Nanobody substitutions at a Pinctada imbricata helicase surface

A tyrosine stands out from a helix of the target, a DNA 3'-5' helicase from Pinctada imbricata (possibly a single domain), beside a largely hydrophobic strand. All structures and binding outcomes here are computational estimates, and none has been measured.

Target: MTTVNMETGDIISQILSSFRLNITIKQEQKTIIDYILNKNDVFAVLTTGFGKSLLYTLIPKIQDKITGREHTALVISPLISLIKDQKDIMEKYGLSVLSTTDSKPADLRSDLSIVFATPEAATSTKWKVALQEKTNISLIVFDEAHCISSWGIDFRPEYRNMASIQSLFDVPNLAMTATSTEYI

Starting nanobody: QVQLQESGGGLVQAGGSLRLSCAASGNSIENYNVGWYRQAPGKERELVASIFSTGITIYADSVKGRFTISRDNAKNTVYLQMNSLKPEDTAVYYCAAQKPISEEAIVMSKGLMQYWGQGTQVTVSS

Predicted structure:
Amino acid sequence: MTTVNMETGDIISQILSSFRLNITIKQEQKTIIDYILNKNDVFAVLTTGFGKSLLYTLIPKIQDKITGREHTALVISPLISLIKDQKDIMEKYGLSVLSTTDSKPADLRSDLSIVFATPEAATSTKWKVALQEKTNISLIVFDEAHCISSWGIDFRPEYRNMASIQSLFDVPNLAMTATSTEYI
Amino acid sequence: QVQLQESGGGLVQAGGSLRLSCAASGNSIENYNVGWYRQAPGKERELVASIFSTGITIYADSVKGRFTISRDNAKNTVYLQMNSLKPEDTAVYYCAAQKPISEEAIVMSKGLMQYWGQGTQVTVSS
Repeated sequence: MTTVNMETGDIISQILSSFRLNITIKQEQKTIIDYILNKNDVFAVLTTGFGKSLLYTLIPKIQDKITGREHTALVISPLISLIKDQKDIMEKYGLSVLSTTDSKPADLRSDLSIVFATPEAATSTKWKVALQEKTNISLIVFDEAHCISSWGIDFRPEYRNMASIQSLFDVPNLAMTATSTEYI
Repeated sequence: QVQLQESGGGLVQAGGSLRLSCAASGNSIENYNVGWYRQAPGKERELVASIFSTGITIYADSVKGRFTISRDNAKNTVYLQMNSLKPEDTAVYYCAAQKPISEEAIVMSKGLMQYWGQGTQVTVSS
């Protein structure tokens, strides 16, 4: 079998074309992607409108292209309405997506590109076991990471217990938050 | 260009407190991301706490509520106040800094740290 060596930028362009998106990713997005692909944990503070969902949309597809195997990003988000909106968008791109808000652990499959989970589900033993057994998790994403704020004043209690899901997978973590609301 | 020097480590009994200082020289670190990392023998260097150029702070779960990171730009220094110390906090503590490359995305990763101090030993006896 011939090994194909492709620049990450070329792979990203191919994936964006398959999504029918006529955009060029930002250098900051490419930097984050490169660091995650090199197995680094990343915490990012991103301006509103930066396009942070594109990061966890692209990464599993890039990993699929590089390795020839299916990869799943686990995206933990505290906002159920955001999960629904993002799932609809990702499905329009043709991605295989599941959400803990509308599915059961038994519905997990190895061909999922994205699993959206609430923090409660991510700490649930049933979901953790099923994720470990039925999916190829290669990235954990914490969206709205200010909900796991260092001061603890304005966050959901479930985010404090994320170590239990993080310890199950030896994979990079991407935590993302916005600049506009996190200062007290 | 930036040199980091940690101080304030030492031996302390469990339940005690220490304040680590990370003094910067050569350039101002006002707009840098600064992190405290620690390494226990035989373990990987791990993030303890960090303060972004924006002032946002993050903490490892194991230290939340006990440790506080702060910045004094006038002294070009970042502090780690460590309270309610436990034997498992015993490690060499390192200060690290990186200059963000963008205002739209301020990215912090251990692998992006440009400058590291030499480390200061913290030993917590039971």

Numbering runs sequentially along each chain, rather than by an antibody scheme. That tyrosine is target Y35. The binder's CDR3 pairs its backbone with target F43, V45 and T47 and leans against the helix, while CDR2 covers F43 and V45. Each step substitutes binder residues in the current lead, initially the starting nanobody.

T54 in CDR2 has no stable contact with the target. With T54I, is binding tightened or loosened?

Prediction: Tightened, by the look of it, and T54I is carried forward. The isoleucine grazes target V45 and Y183, while backbone hydrogen bonds from binder E104 and G111 drop away. A nonpolar side chain probably suits this patch, though such light contact explains little.

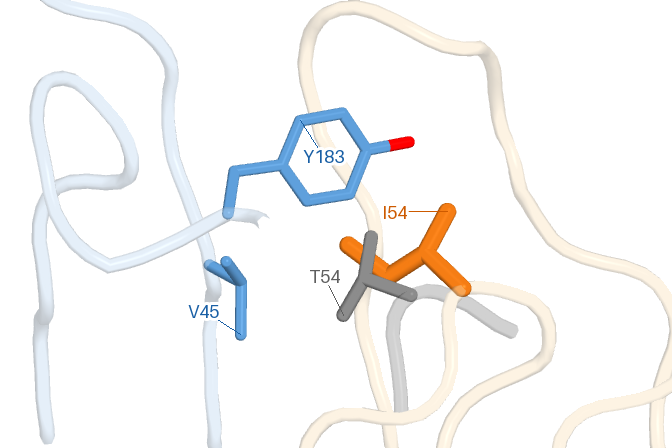
T54I beside target V45 and Y183, with the old side chain gray, the new one orange and target residues blue. Only one of the repeated predictions is pictured each time, with dashes for its possible hydrogen bonds; only those that persist from model to model count as bonds in the text.

In CDR3, Q98 makes no lasting target contact and V107 rests on target I32. What does Q98L+V107I do to affinity?

Prediction: Reduces it sharply. No reliable complex emerges, so neither substitution can be singled out.

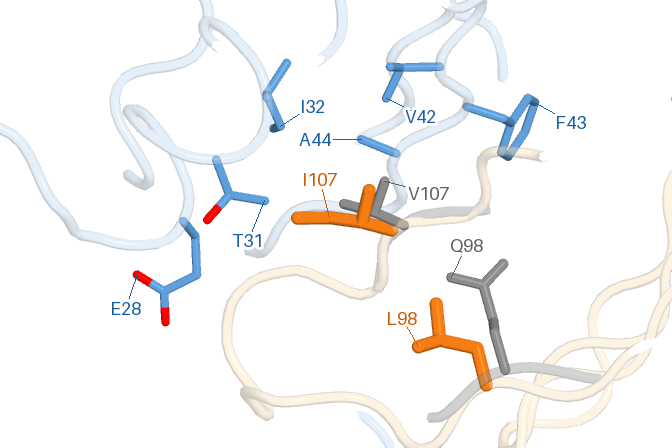
Q98L+V107I, with target E28, T31, I32 and the F43 strand.

E104 in CDR3 forms a salt bridge with target K26 and a backbone hydrogen bond with T47. Should E104L bind worse than the current lead?

Prediction: Yes, far worse, with no dependable binding position. Leucine keeps the backbone groups but removes the charge, which suggests that this spot wants a polar side chain.

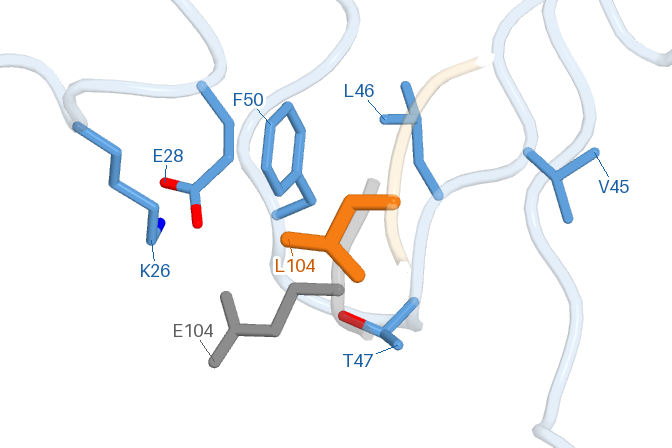
E104L among target K26, E28, T47 and F50.

V107 touches target I32, and its neighbor M108 pairs backbones with target F43. True or false: V107I+M108F weakens binding.

Prediction: True, it becomes weaker. I107 adds contact with target E28 and T31, F108 keeps the pairing, and the backbone bonds from E104 and G111 return. The binder also shifts, perhaps to accommodate the added bulk, but the contacts do not explain the decline.

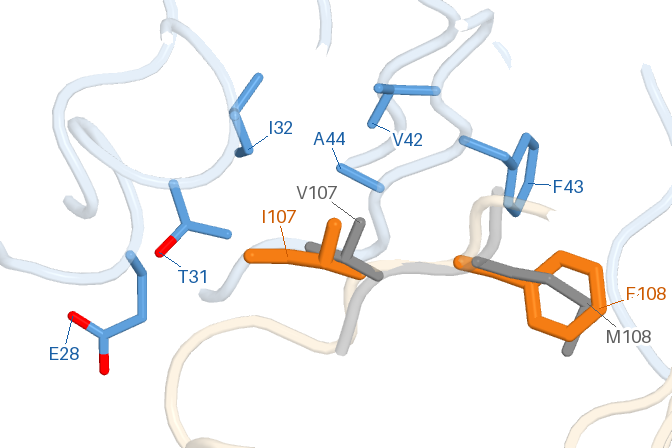
V107I+M108F near target E28, T31, I32 and F43.

In CDR2, F52 lies on target V45, I54 brushes V45 and Y183, and T57 touches W151. I106 in CDR3 pairs backbones with V45. Does F52Y+I54E+T57S+I106V tighten or loosen binding?

Prediction: Loosens it greatly, leaving no convincing complex. Extra polarity beside a hydrophobic strand may be costly, but the substitutions cannot be separated.

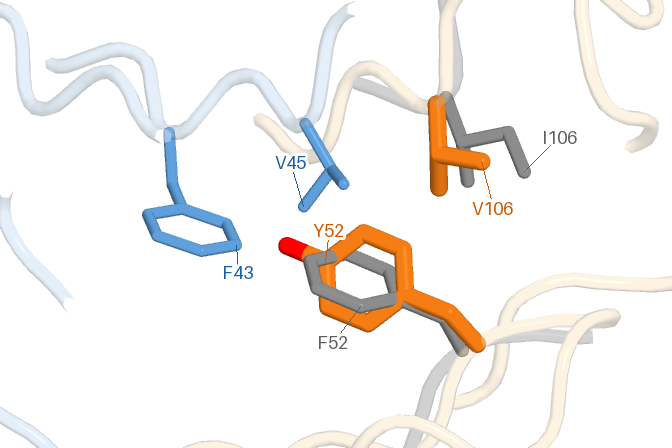
F52Y and I106V at target F43 and V45.

L112 in CDR3 leans on target Y35. How does L112V affect affinity?

Prediction: Reduces it. Valine still meets Y35, and binder V107 now does too. The shorter side chain may cover the ring less well in this setting.

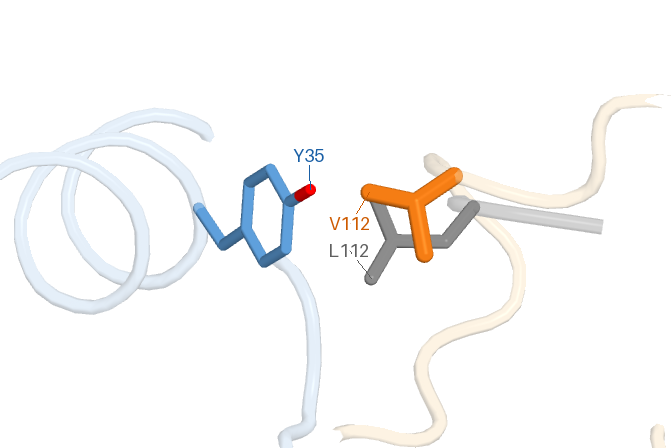
L112V beside target Y35.

F52 and I54 face target V45, T57 touches W151, and S102 in CDR3 hydrogen-bonds to target E28. Should F52I+I54K+T57I+S102I bind worse than the current lead?

Prediction: Yes, much worse, and the complex cannot be placed with confidence. Losing the serine hydroxyl or bringing a charge near V45 could each contribute.

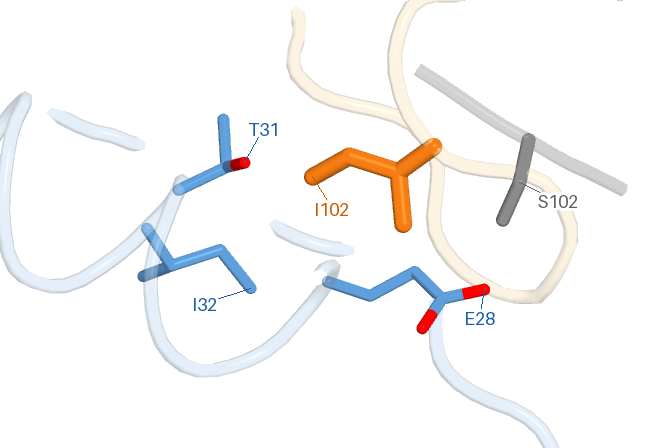
S102I near target E28, T31 and I32.

I106 and M108 pair backbones with target V45 and F43, respectively. True or false: I106V+M108F makes a weaker binder.

Prediction: False, it becomes stronger, and both substitutions join the lead. The pairing holds, F108 packs against F43, and binder I54, I56 and V107 gain contact with target V45, C147 and Y35, respectively. E104 loses its salt bridge. Better nonpolar packing plausibly outweighs that loss, though neither substitution earns the credit alone.

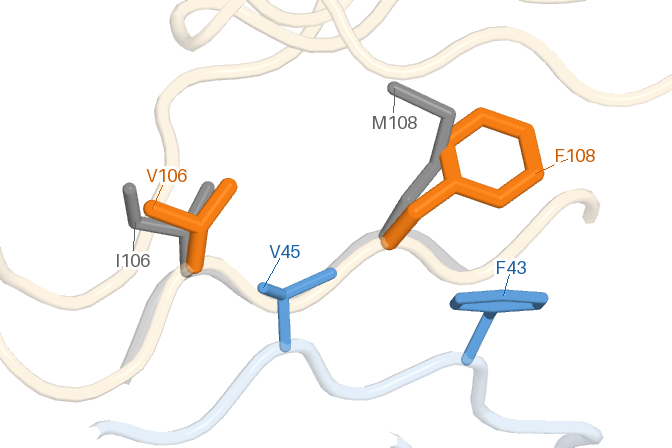
I106V+M108F along target F43 and V45.

E104 now sits near the like charge of target E28, still bonded to the T47 backbone, while A105 nestles against target E28 and F50. With E104D+A105I, is binding tightened or loosened?

Prediction: Loosened considerably, with no trustworthy arrangement. Aspartate keeps the charge but shortens its reach, and isoleucine may crowd the alanine's niche. Either could be responsible.

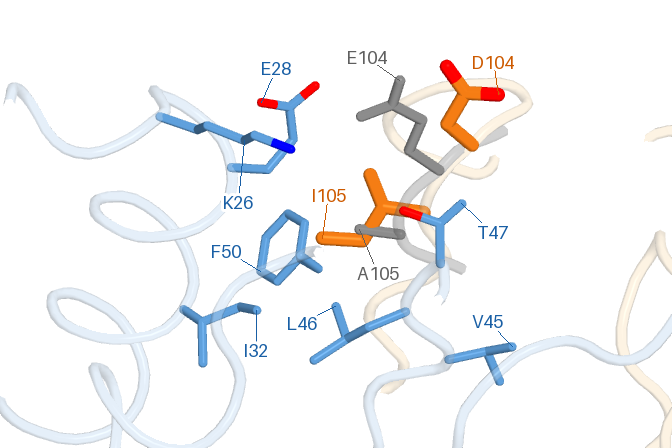
E104D+A105I among target K26, E28, T47 and F50.

Consider E104 alone in this lead, near target E28 and paired with T47. What does E104L do to affinity here?

Prediction: Reduces it steeply, and again no reliable complex forms. Since this lead lacks the K26 salt bridge, that bond is unlikely to be the whole explanation. Glutamate may also suit the polar surroundings or the loop's shape.

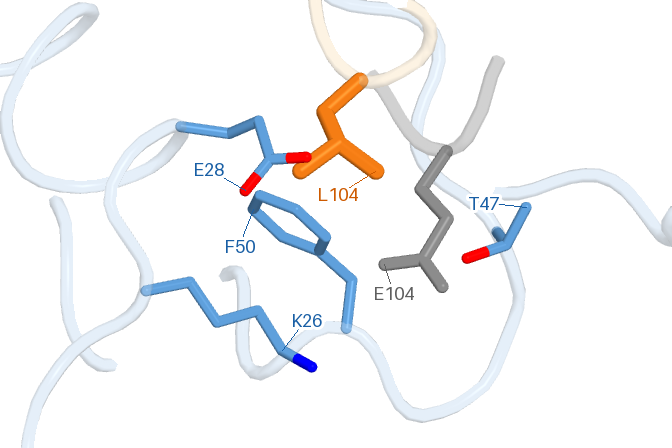
E104L laid onto the earlier design's pose, with target K26, E28, T47 and F50.

F52 covers target F43 and V45, and P100 in CDR3 has no persistent contact. V107 touches target I32, Y35 and A44, and L112 meets Y35 and N40. Should F52L+P100N+V107I+L112V bind worse than the current lead?

Prediction: No, far better, and the whole set is carried forward. I107 spreads across target E28, T31, I32 and Y35, L52 retains F43, V112 keeps Y35 and N40, and N100 stays uninvolved. Binder E104 regains K26 and F50, and S109 meets Y35, while I56 and F108 lose some packing. A better fit along the helix is a plausible cause. V107I and L112V both appeared in weaker designs, so their value seems to depend on their neighbors.

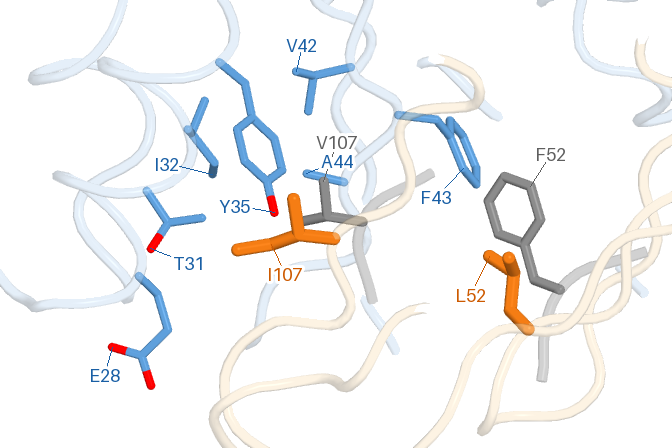
F52L and V107I, with target E28, T31, I32, Y35 and F43.

S109 in CDR3 touches target Y35 and hydrogen-bonds to the D41 backbone. True or false: S109F weakens binding.

Prediction: True, it becomes much weaker. The ring reaches target T31, Y35 and V42 but cannot make the hydrogen bond. Binder A105 loses E28, and I107 loses T31 and Y35, suggesting that the bulk pries CDR3 from the helix.

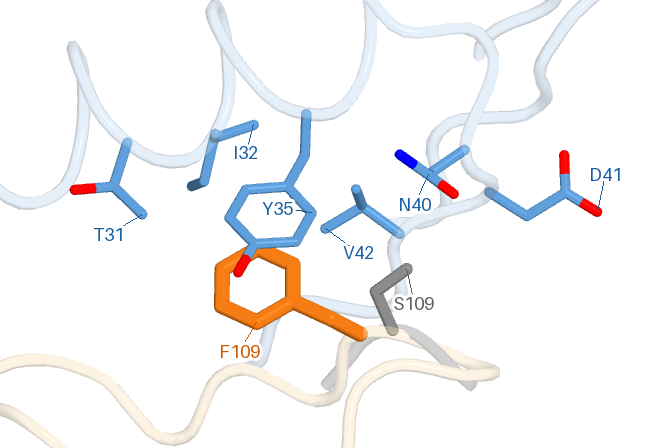
S109F among target T31, Y35, D41 and V42.

I58 in CDR2 rests on target W151, and E103 in CDR3 only skims T47. Does I58L+E103S tighten or loosen binding?

Prediction: Seemingly neither, so the lead stays. L58 touches target F43 instead, and S103 remains marginal. Trading one aromatic partner for another probably costs little.

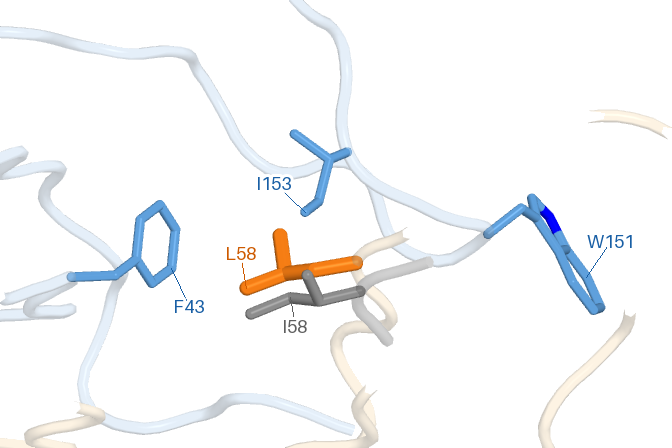
I58L near target F43, W151 and I153.

S109 still lies against target Y35, bonded to the D41 backbone. What does S109N do to affinity?

Prediction: Reduces it greatly. Asparagine touches target Y35 and N40, but the D41 bond disappears and binder V112 loses N40. Polarity alone seems insufficient, and serine's small size and hydroxyl placement probably matter.

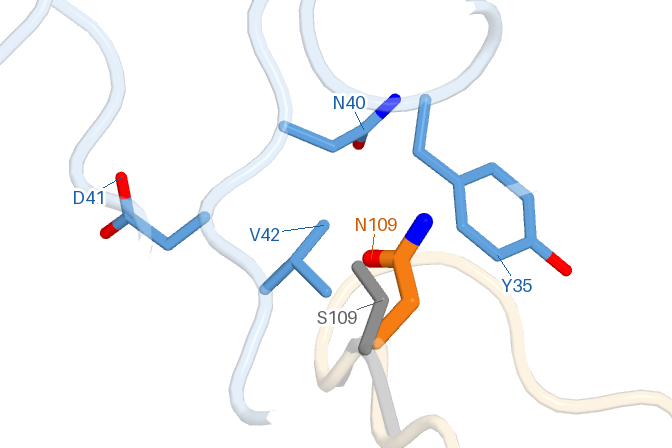
S109N beside target Y35, N40, D41 and V42.

I56 in CDR2 contacts target F43 and Y183, A105 contacts E28 and F50, S109 meets Y35 and D41, and V112 meets Y35 and N40. Should I56F+A105F+S109K+V112Q bind worse than the current lead?

Prediction: Yes, far worse, with no credible complex. Every side chain grows, so crowding is plausible, though no single culprit is isolated.

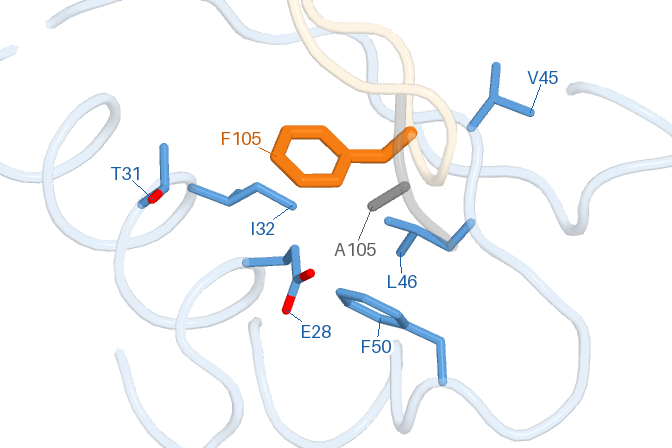
A105F near target E28, I32, L46 and F50.

The best design carries F52L+T54I+P100N+I106V+V107I+M108F+L112V. It has a confidently modelled interface and is predicted to bind far better than the start.

Final nanobody: QVQLQESGGGLVQAGGSLRLSCAASGNSIENYNVGWYRQAPGKERELVASILSIGITIYADSVKGRFTISRDNAKNTVYLQMNSLKPEDTAVYYCAAQKNISEEAVIFSKGVMQYWGQGTQVTVSS

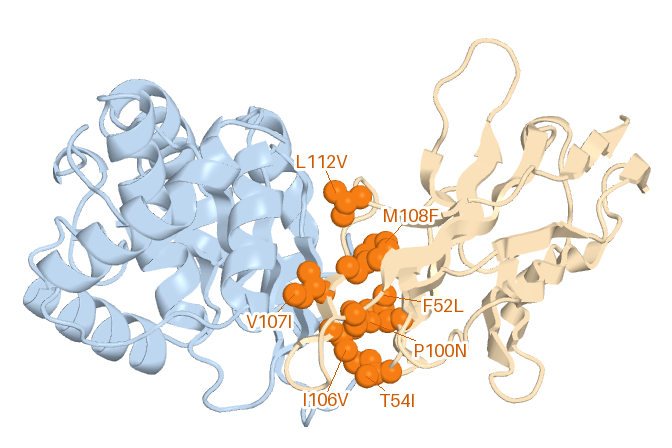
The final complex, with the target pale blue, the binder pale orange and side chains differing from the start as orange spheres.

For this target, the predictions favor a CDR3 whose backbone at 104, 106 and 108 pairs with target T47, V45 and F43. Nonpolar CDR2 residues at 52, 54, 56 and 58 cover target F43, V45, Y183 and W151. Along the helix, binder I101, I107 and V112 supply aliphatic packing, and S102 offers target E28 a hydroxyl. The substitutions at 52, 106, 107, 108 and 112 are supported only in combination.

The clearest predicted preferences are glutamate at binder 104, near target K26, and serine at 109, reaching the D41 backbone. Positions 58 and 103 appear more forgiving. Avoid leucine at 104 and larger residues at 109. On weaker evidence from combined substitutions, also avoid bulk at 105 and charge at 54.